The target is an AMIN domain-containing protein from Tistrella, possibly a single domain of it: MLAVLAGLAAMPAQAEDAAARYRSIFTINGQPQAVMLTLDGTQGPDSRLRLAFGAPRNCIIDFEAVGRRDGVQSFAARRASPGSWCERQLGEMAEVRVLGIEGDEISYEFRTARAPAERHVGLK

The starting design is a 65-residue minibinder: MALSREQEEQLIQGLLWFKEEEPGLSDEELFDIYVFIAGRMAPYERTPESKARFLELLEEARRAR

Co-folded model of the target and the binder:
């Protein structure tokens, strides 16, 4: 317990528990797409992941952790912006697999039931 | 092959979107992201000349908004 001399104020946890943000630009159907990946948590069973897509899609998919195998954490889409391209991806059972995080770089795969997996990298 | 004008403009638009989502990003941080992405698309080097071109494109895009 950390305490100050003048009285007890609970010290907040010192861990930087803010969500990590990784920025990618990659191609979807021949068009460049800016994507921000937000990873909240430590890649455990309580981890959440968001993909936010810039123009022209302008939508969000929220994912929840669903399993881990050989150091690869999988995330399944659970919610998406209503009436958007993202909502269609939710209906196609969109999934992200985090392949690794080294330094400021993340490697991940995005896939749906109708399309092959796409491997991407992002920078924090 | 070097990045095309269209590719450069598309990357810049992506960076401006990141700045909208994170207003605290500096032009230097935007250039770091640009180098990271551009270097995976084409031969691209961090030089004073490439930084100057990047900043020019960034400013042009900002004025067009």
């Amino acid at each position: 317990m950390l305490a100050v001399l003048a009285g007890l104020a609970a010290m907040p946890a010192q861990a930087e528990d803010a969500a990590a943000r990784y920025r990618s630009i990659f191609t979807i159907n021949g068009q460049p797409q800016a994507v921000m990946l937000t990873l909240d948590g430590t890649q455990g069973p309580d981890s959440r992941l968001r993909l936010a897509f810039g123009a022209p899609r302008n939508c969000i998919i929220d994912f929840e952790a669903v399993g881990r195998r050989d150091g690869v954490q999988s995330f399944a889409a659970r919610r998406a912006s209503p009436g958007s391209w993202c909502e269609r991806q939710l209906g196609e059972m969109a999934e992200v697999r985090v392949l690794g995080i080294e330094g400021d770089e993340i490697s991940y795969e995005f896939r749906t039931a109708r399309a092959p997996a796409e491997r991407h990298v992002g920078l924090k | 092959m070097a990045l095309s004008r269209e590719q450069e403009e598309q990357l810049i638009q992506g960076l401006l979107w990141f700045k909208e989502e994170e207003p605290g990003l500096s032009d230097e941080e935007l250039f770091d992201i640009y180098v990271f992405i551009a270097g995976r698309m084409a031969p691209y080097e961090r030089t004073p000349e490439s930084k100057a071109r990047f900043l020019e494109l960034l400013e042009e895009a900002r004025r067009a908004r």

The site lies mostly on the target's strands. It combines nonpolar residues, including I25, P32, A34, V35, M36, V121 and L123, with the charged R21, R23 and E105. The binder faces it with helices 1 and 2 and the loop between them. All structures and changes in binding are computed, not measured experimentally. Each trial makes one or more replacements in the incumbent, the best design so far, and is judged against it.

Q: Binder F36, in helix 2, rests against target E105, V121, G122 and L123. What does F36Y do?

A: It is predicted to be damaging and is dropped. Y36 hydrogen-bonds to target E105 and still meets V121 and L123, but loses G122. The new bond may not repay the cost of taking a hydroxyl out of water.

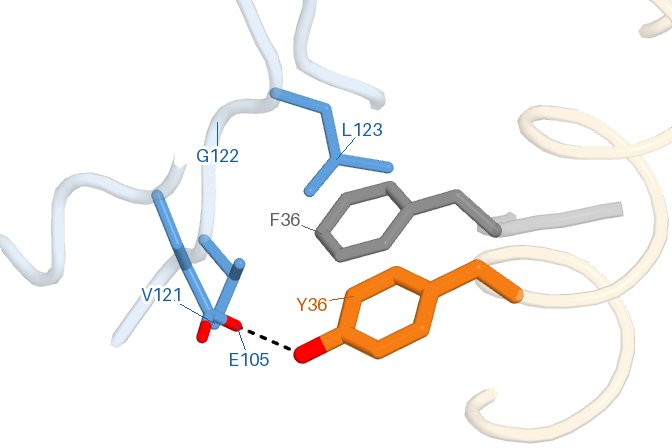
F36Y beside target E105, V121, G122 and L123, with the old side chain gray, the new one orange and target residues blue. Only one of the repeated predictions is pictured each time, with dashes for its possible hydrogen bonds; some don't hold up in repeat predictions, and the text doesn't count them.

Q: Binder F18, in helix 1, covers target R23, I25, A34 and V35. Binder E22, in the loop, forms salt bridges with target R21 and R23 and touches M36. How does F18D+E22M fare?

A: The pair is predicted to be severely damaging, and the incumbent stays. The variant cannot be placed reliably on the target. Losing an aromatic anchor, the salt bridges or both could be responsible.

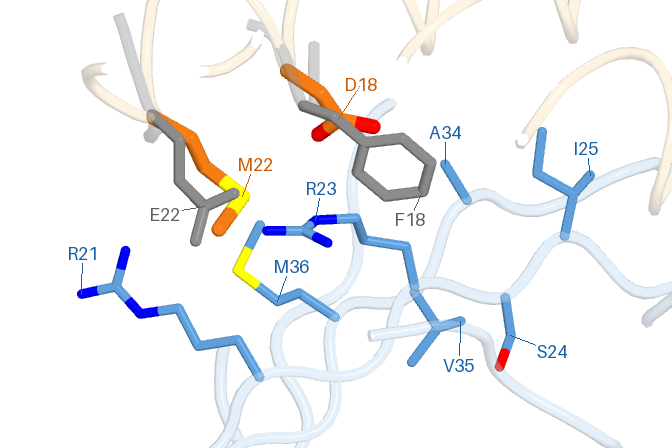
F18D+E22M overlaid on the incumbent's pose, near target R21, R23, I25, A34 and M36.

Q: Binder Q10, in helix 1, touches target P32, while binder F36 meets target E105, V121, G122 and L123. What follows from Q10W+F36V?

A: A damaging effect is predicted, so neither is kept. W10 hydrogen-bonds to target Q31 and contacts P32 and P56, whereas V36 reaches only target L123. Valine may be too short for its patch, though the tryptophan could also be at fault.

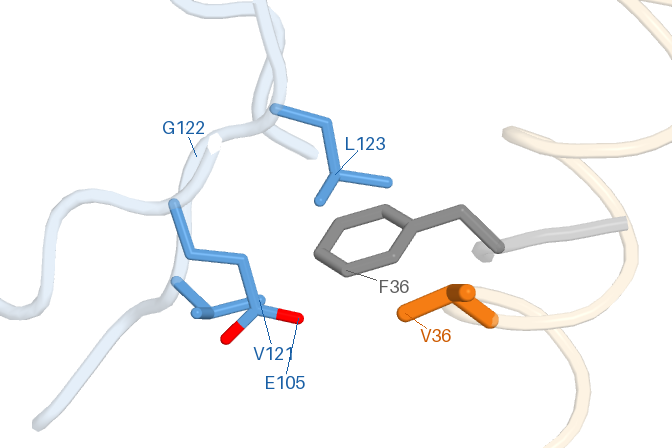
F36V with target E105, V121, G122 and L123.

Q: Binder L25, in the loop, grazes target R23, and binder R40, in helix 2, lies against target V121. What about L25F+R40P?

A: This trial is predicted to be severely damaging and is discarded. No trustworthy bound arrangement emerges. Proline lacks a backbone amide hydrogen and plausibly disrupts helix 2, but its effect cannot be separated from that of L25F.

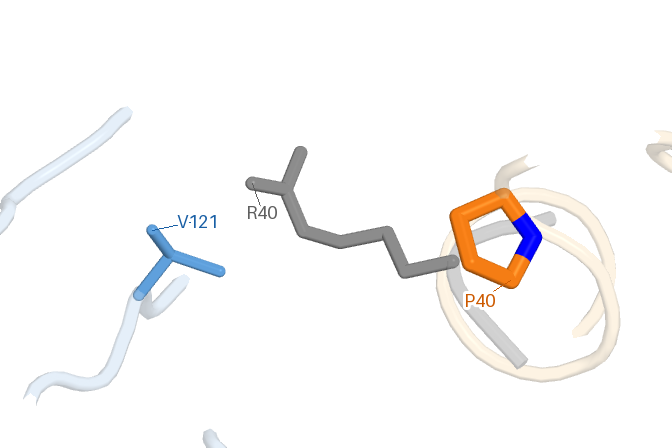
R40P superimposed on the incumbent's pose, beside target V121.

Q: Binder F18 contacts target R23, I25, A34 and V35, and binder I33, in helix 2, touches target R23. How does F18Y+I33M compare?

A: The combination is predicted to be severely damaging and is dropped. Y18 hydrogen-bonds to the target backbone at S24 and V35 and gains M36 but loses I25, while binder M33 still touches target R23. Fitting the hydroxyl may pull the ring from a better nonpolar seat, although I33M could contribute.

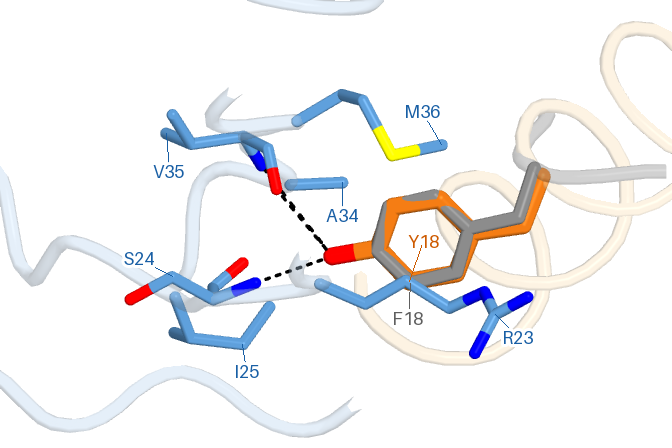
F18Y among target R23, S24, I25, A34, V35 and M36.

Q: Binder W17, in helix 1, spans target A34, V35, M36, A52, F53 and G54. What happens with W17S?

A: The replacement is predicted to be severely damaging, so W17 stays. The variant's position on the target is uncertain. A small polar serine presumably cannot stand in for a broad ring covering this largely nonpolar surface. With no accompanying replacement, the large predicted loss can be assigned to binder position 17, which suggests that the tryptophan is an anchor.

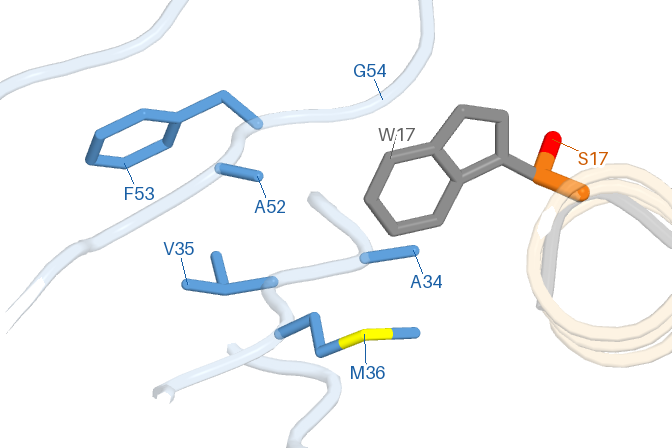
W17S overlaid on the incumbent's pose, with target A34, V35, M36, A52, F53 and G54.

Q: Binder G14, in helix 1, makes only glancing contact with target I25 and A34. What is the effect of G14A?

A: It is predicted to be tolerated, with essentially no change, and the incumbent keeps glycine. A14 settles against target A34, while binder W17 loses target V35. There seems to be room for a methyl group, but little reward.

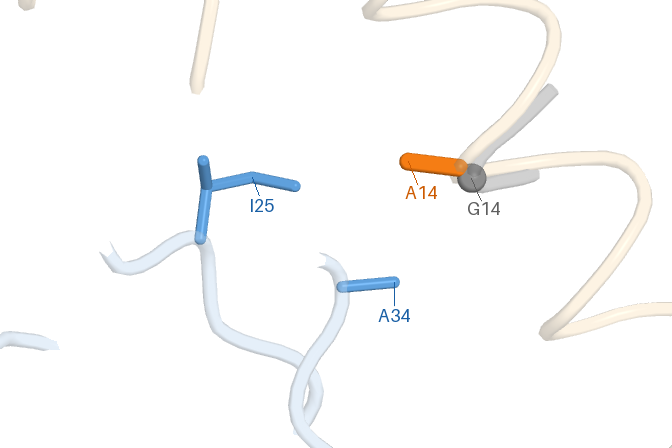
G14A next to target I25 and A34.

Q: Binder E22 pairs with target R21 and R23 and touches M36. What does E22W bring?

A: The prediction is that it is damaging, and it is not kept. W22 lies against the same target residues but forms no salt bridges. Bulk apparently cannot replace a negative charge beside these arginines.

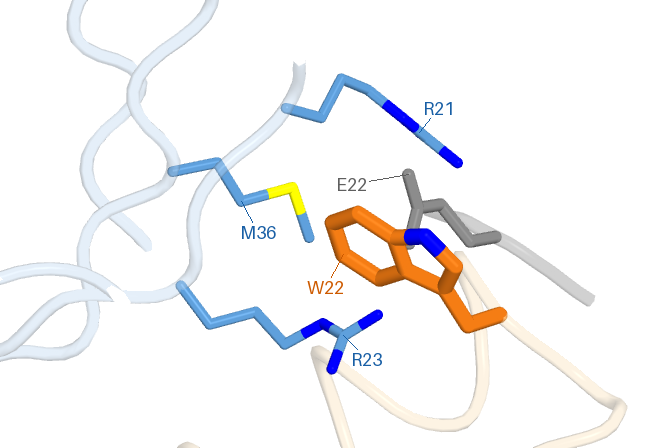
E22W with target R21, R23 and M36.

Q: Binder Q10 sits against target P32. How does Q10F turn out?

A: It is predicted to be damaging, so glutamine remains. F10 contacts target Q31 as well as P32, and binder E22 loses target M36. These small shifts do not clearly explain the result.

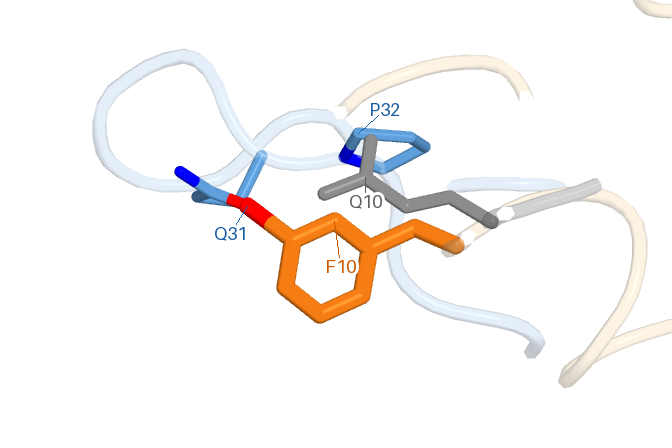
Q10F beside target Q31 and P32.

Q: Binder A42, in a loop, has no steady contact with the target, while binder Q10 touches target P32. What comes of Q10F+A42G?

A: This pair is also predicted to be damaging and is set aside. F10 again meets target Q31 and P32, and binder G42 makes no lasting contact. The outcome agrees with Q10F alone, with no sign of rescue by the glycine.

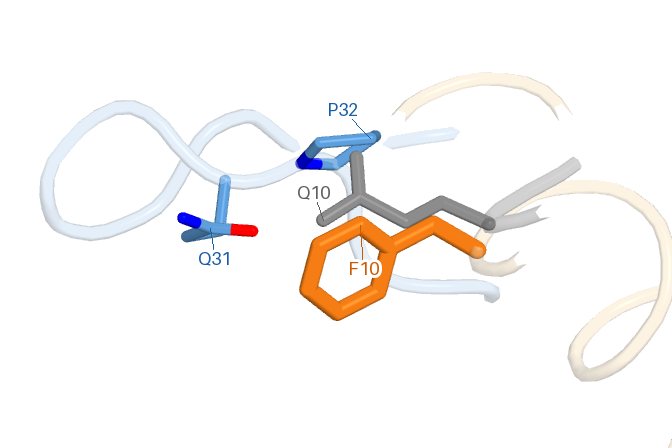
Q10F, from the paired replacement, with target Q31 and P32.

Q: Binder R40 leans on target V121. What does R40K do?

A: Although it preserves the charge, it is predicted to be damaging, and R40 stays. K40 still touches target V121, so the contacts offer no explanation. Arginine's longer reach or flat end group may matter.

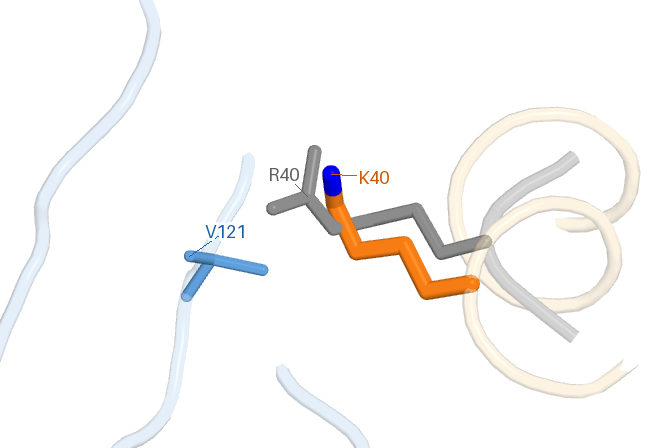
R40K beside target V121.

Q: Binder I37, in helix 2, rests on target I25. How does I37Q fare?

A: It is predicted to be advantageous, and this variant becomes the incumbent. Q37 keeps target I25 and adds S24. Elsewhere, binder Q10 gains a hydrogen bond to the backbone of target G30, and binder W17 loses target V35. A longer side chain may reach across this strand better than isoleucine does.

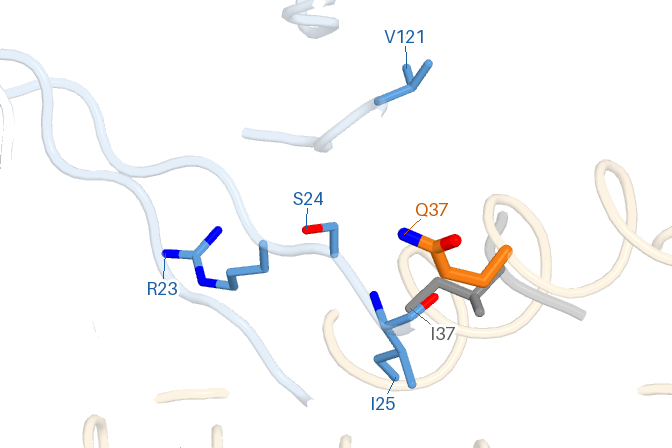
I37Q with target R23, S24, I25 and V121.

Q: In the incumbent carrying Q37, binder G14 still only brushes target I25 and A34. What does G14A do here?

A: Again it is predicted to be tolerated, making no real difference, and it is not adopted. A14 now contacts both target residues, but binder Q10 loses its bond to target G30 and binder F18 loses target S24. The gains and losses may cancel.

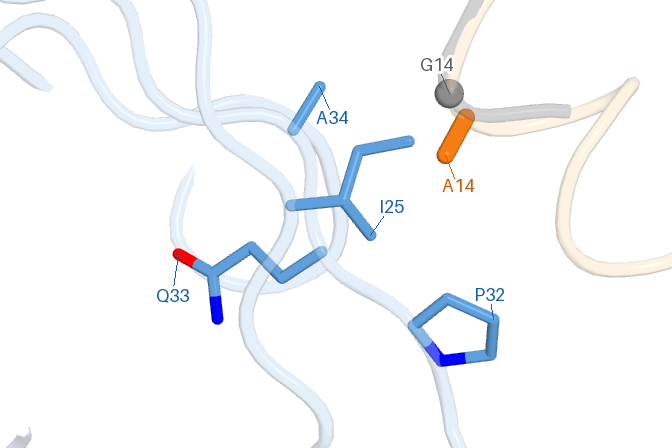
G14A near target I25, P32, Q33 and A34.

Q: Binder L55, in helix 3, makes no consistent contact with the target. What is the result of L55E?

A: The replacement is predicted to be tolerated and about neutral, leaving the incumbent in place. E55 likewise has no steady target contact, which probably explains the outcome. Small shifts elsewhere, including a hydrogen bond from binder Q37 to the backbone of target R23, bring no net benefit.

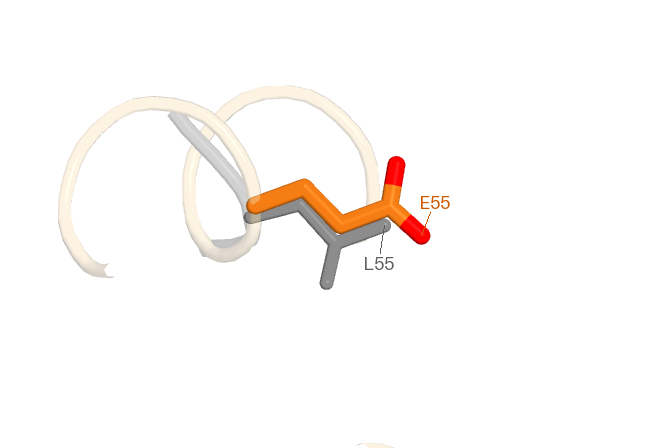
L55E, with no target residue close enough to be drawn.

Q: Binder E22 forms salt bridges with target R21 and R23 and touches M36, while binder Q37 lies on target S24 and I25. What follows from E22D+Q37F?

A: Together they are predicted to be advantageous, and both enter the incumbent. The shorter D22 keeps only the salt bridge to target R23. F37 spreads over target R23, S24, I25 and L123, and binder Q7 takes over from Q10 in bonding to the backbone of target G30. The ring plausibly helps by linking the I25 and L123 patches, but neither replacement is tested alone.

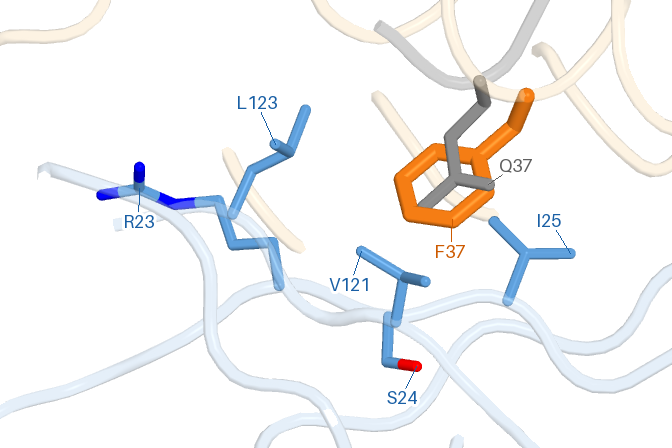
Q37F among target R23, S24, I25, V121 and L123.

Q: Binder F37 covers target R23, S24, I25 and L123, and binder K51, in helix 3, has no steady target contact. How does F37E+K51R compare?

A: It is predicted to be damaging, so the incumbent stands. E37 keeps target S24 and I25 and hydrogen-bonds to the I25 backbone, but gives up R23 and L123. Binder E6 and Q7 also lose their contacts around target G30 to P32. Since binder R51 makes no lasting contact, loss of the ring is the likelier cause.

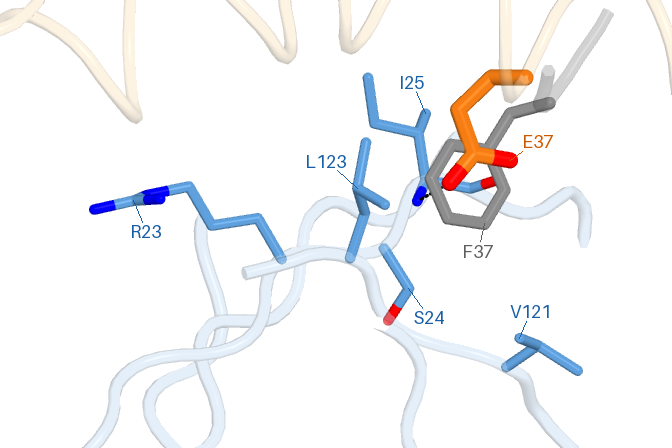
F37E with target R23, S24, I25, V121 and L123.

The best design overall carries E22D+I37F relative to the start, with position 37 reached by way of glutamine. It is predicted to bind far better than the starting design, through a confidently modelled interface. Its sequence is: MALSREQEEQLIQGLLWFKEEDPGLSDEELFDIYVFFAGRMAPYERTPESKARFLELLEEARRAR

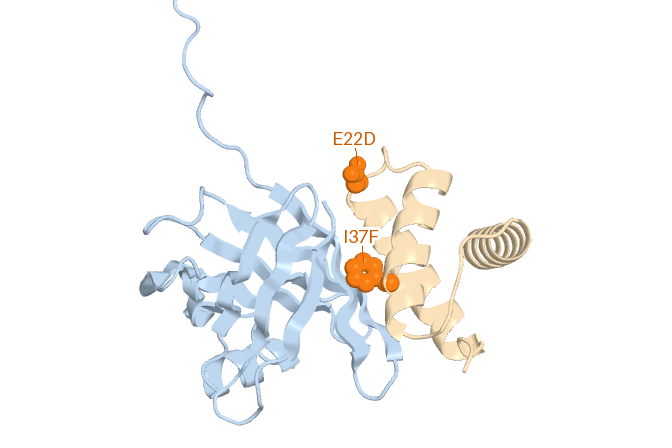
The final complex, with the target pale blue, the binder pale orange and side chains that differ from the start as orange spheres.

The predictions favor a binder that lays aromatic side chains across this target's strands. In helix 1, binder W17 covers target A34 to M36, A52 and G54, and binder F18 covers target R23, I25, A34 and M36. In helix 2, binder F36 meets target V121 and L123, and binder F37 reaches from target R23 and I25 to L123. Beside this core, they favor an acidic residue at binder position 22, paired with target R23, along with glutamine at 10 and arginine at 40. Position 14 accepts glycine or alanine, and position 55 accepts glutamate.

They disfavor shrinking binder W17 to serine, tyrosine at 36, aromatics at 10 or 22, and lysine at 40. On the less certain evidence of paired replacements, they also disfavor aspartate or tyrosine at 18, valine at 36, glutamate at 37 and proline in helix 2. A new hydrogen bond is not enough to recommend a replacement: in each trial where a binder phenylalanine gives way to a side chain that forms one, predicted binding falls.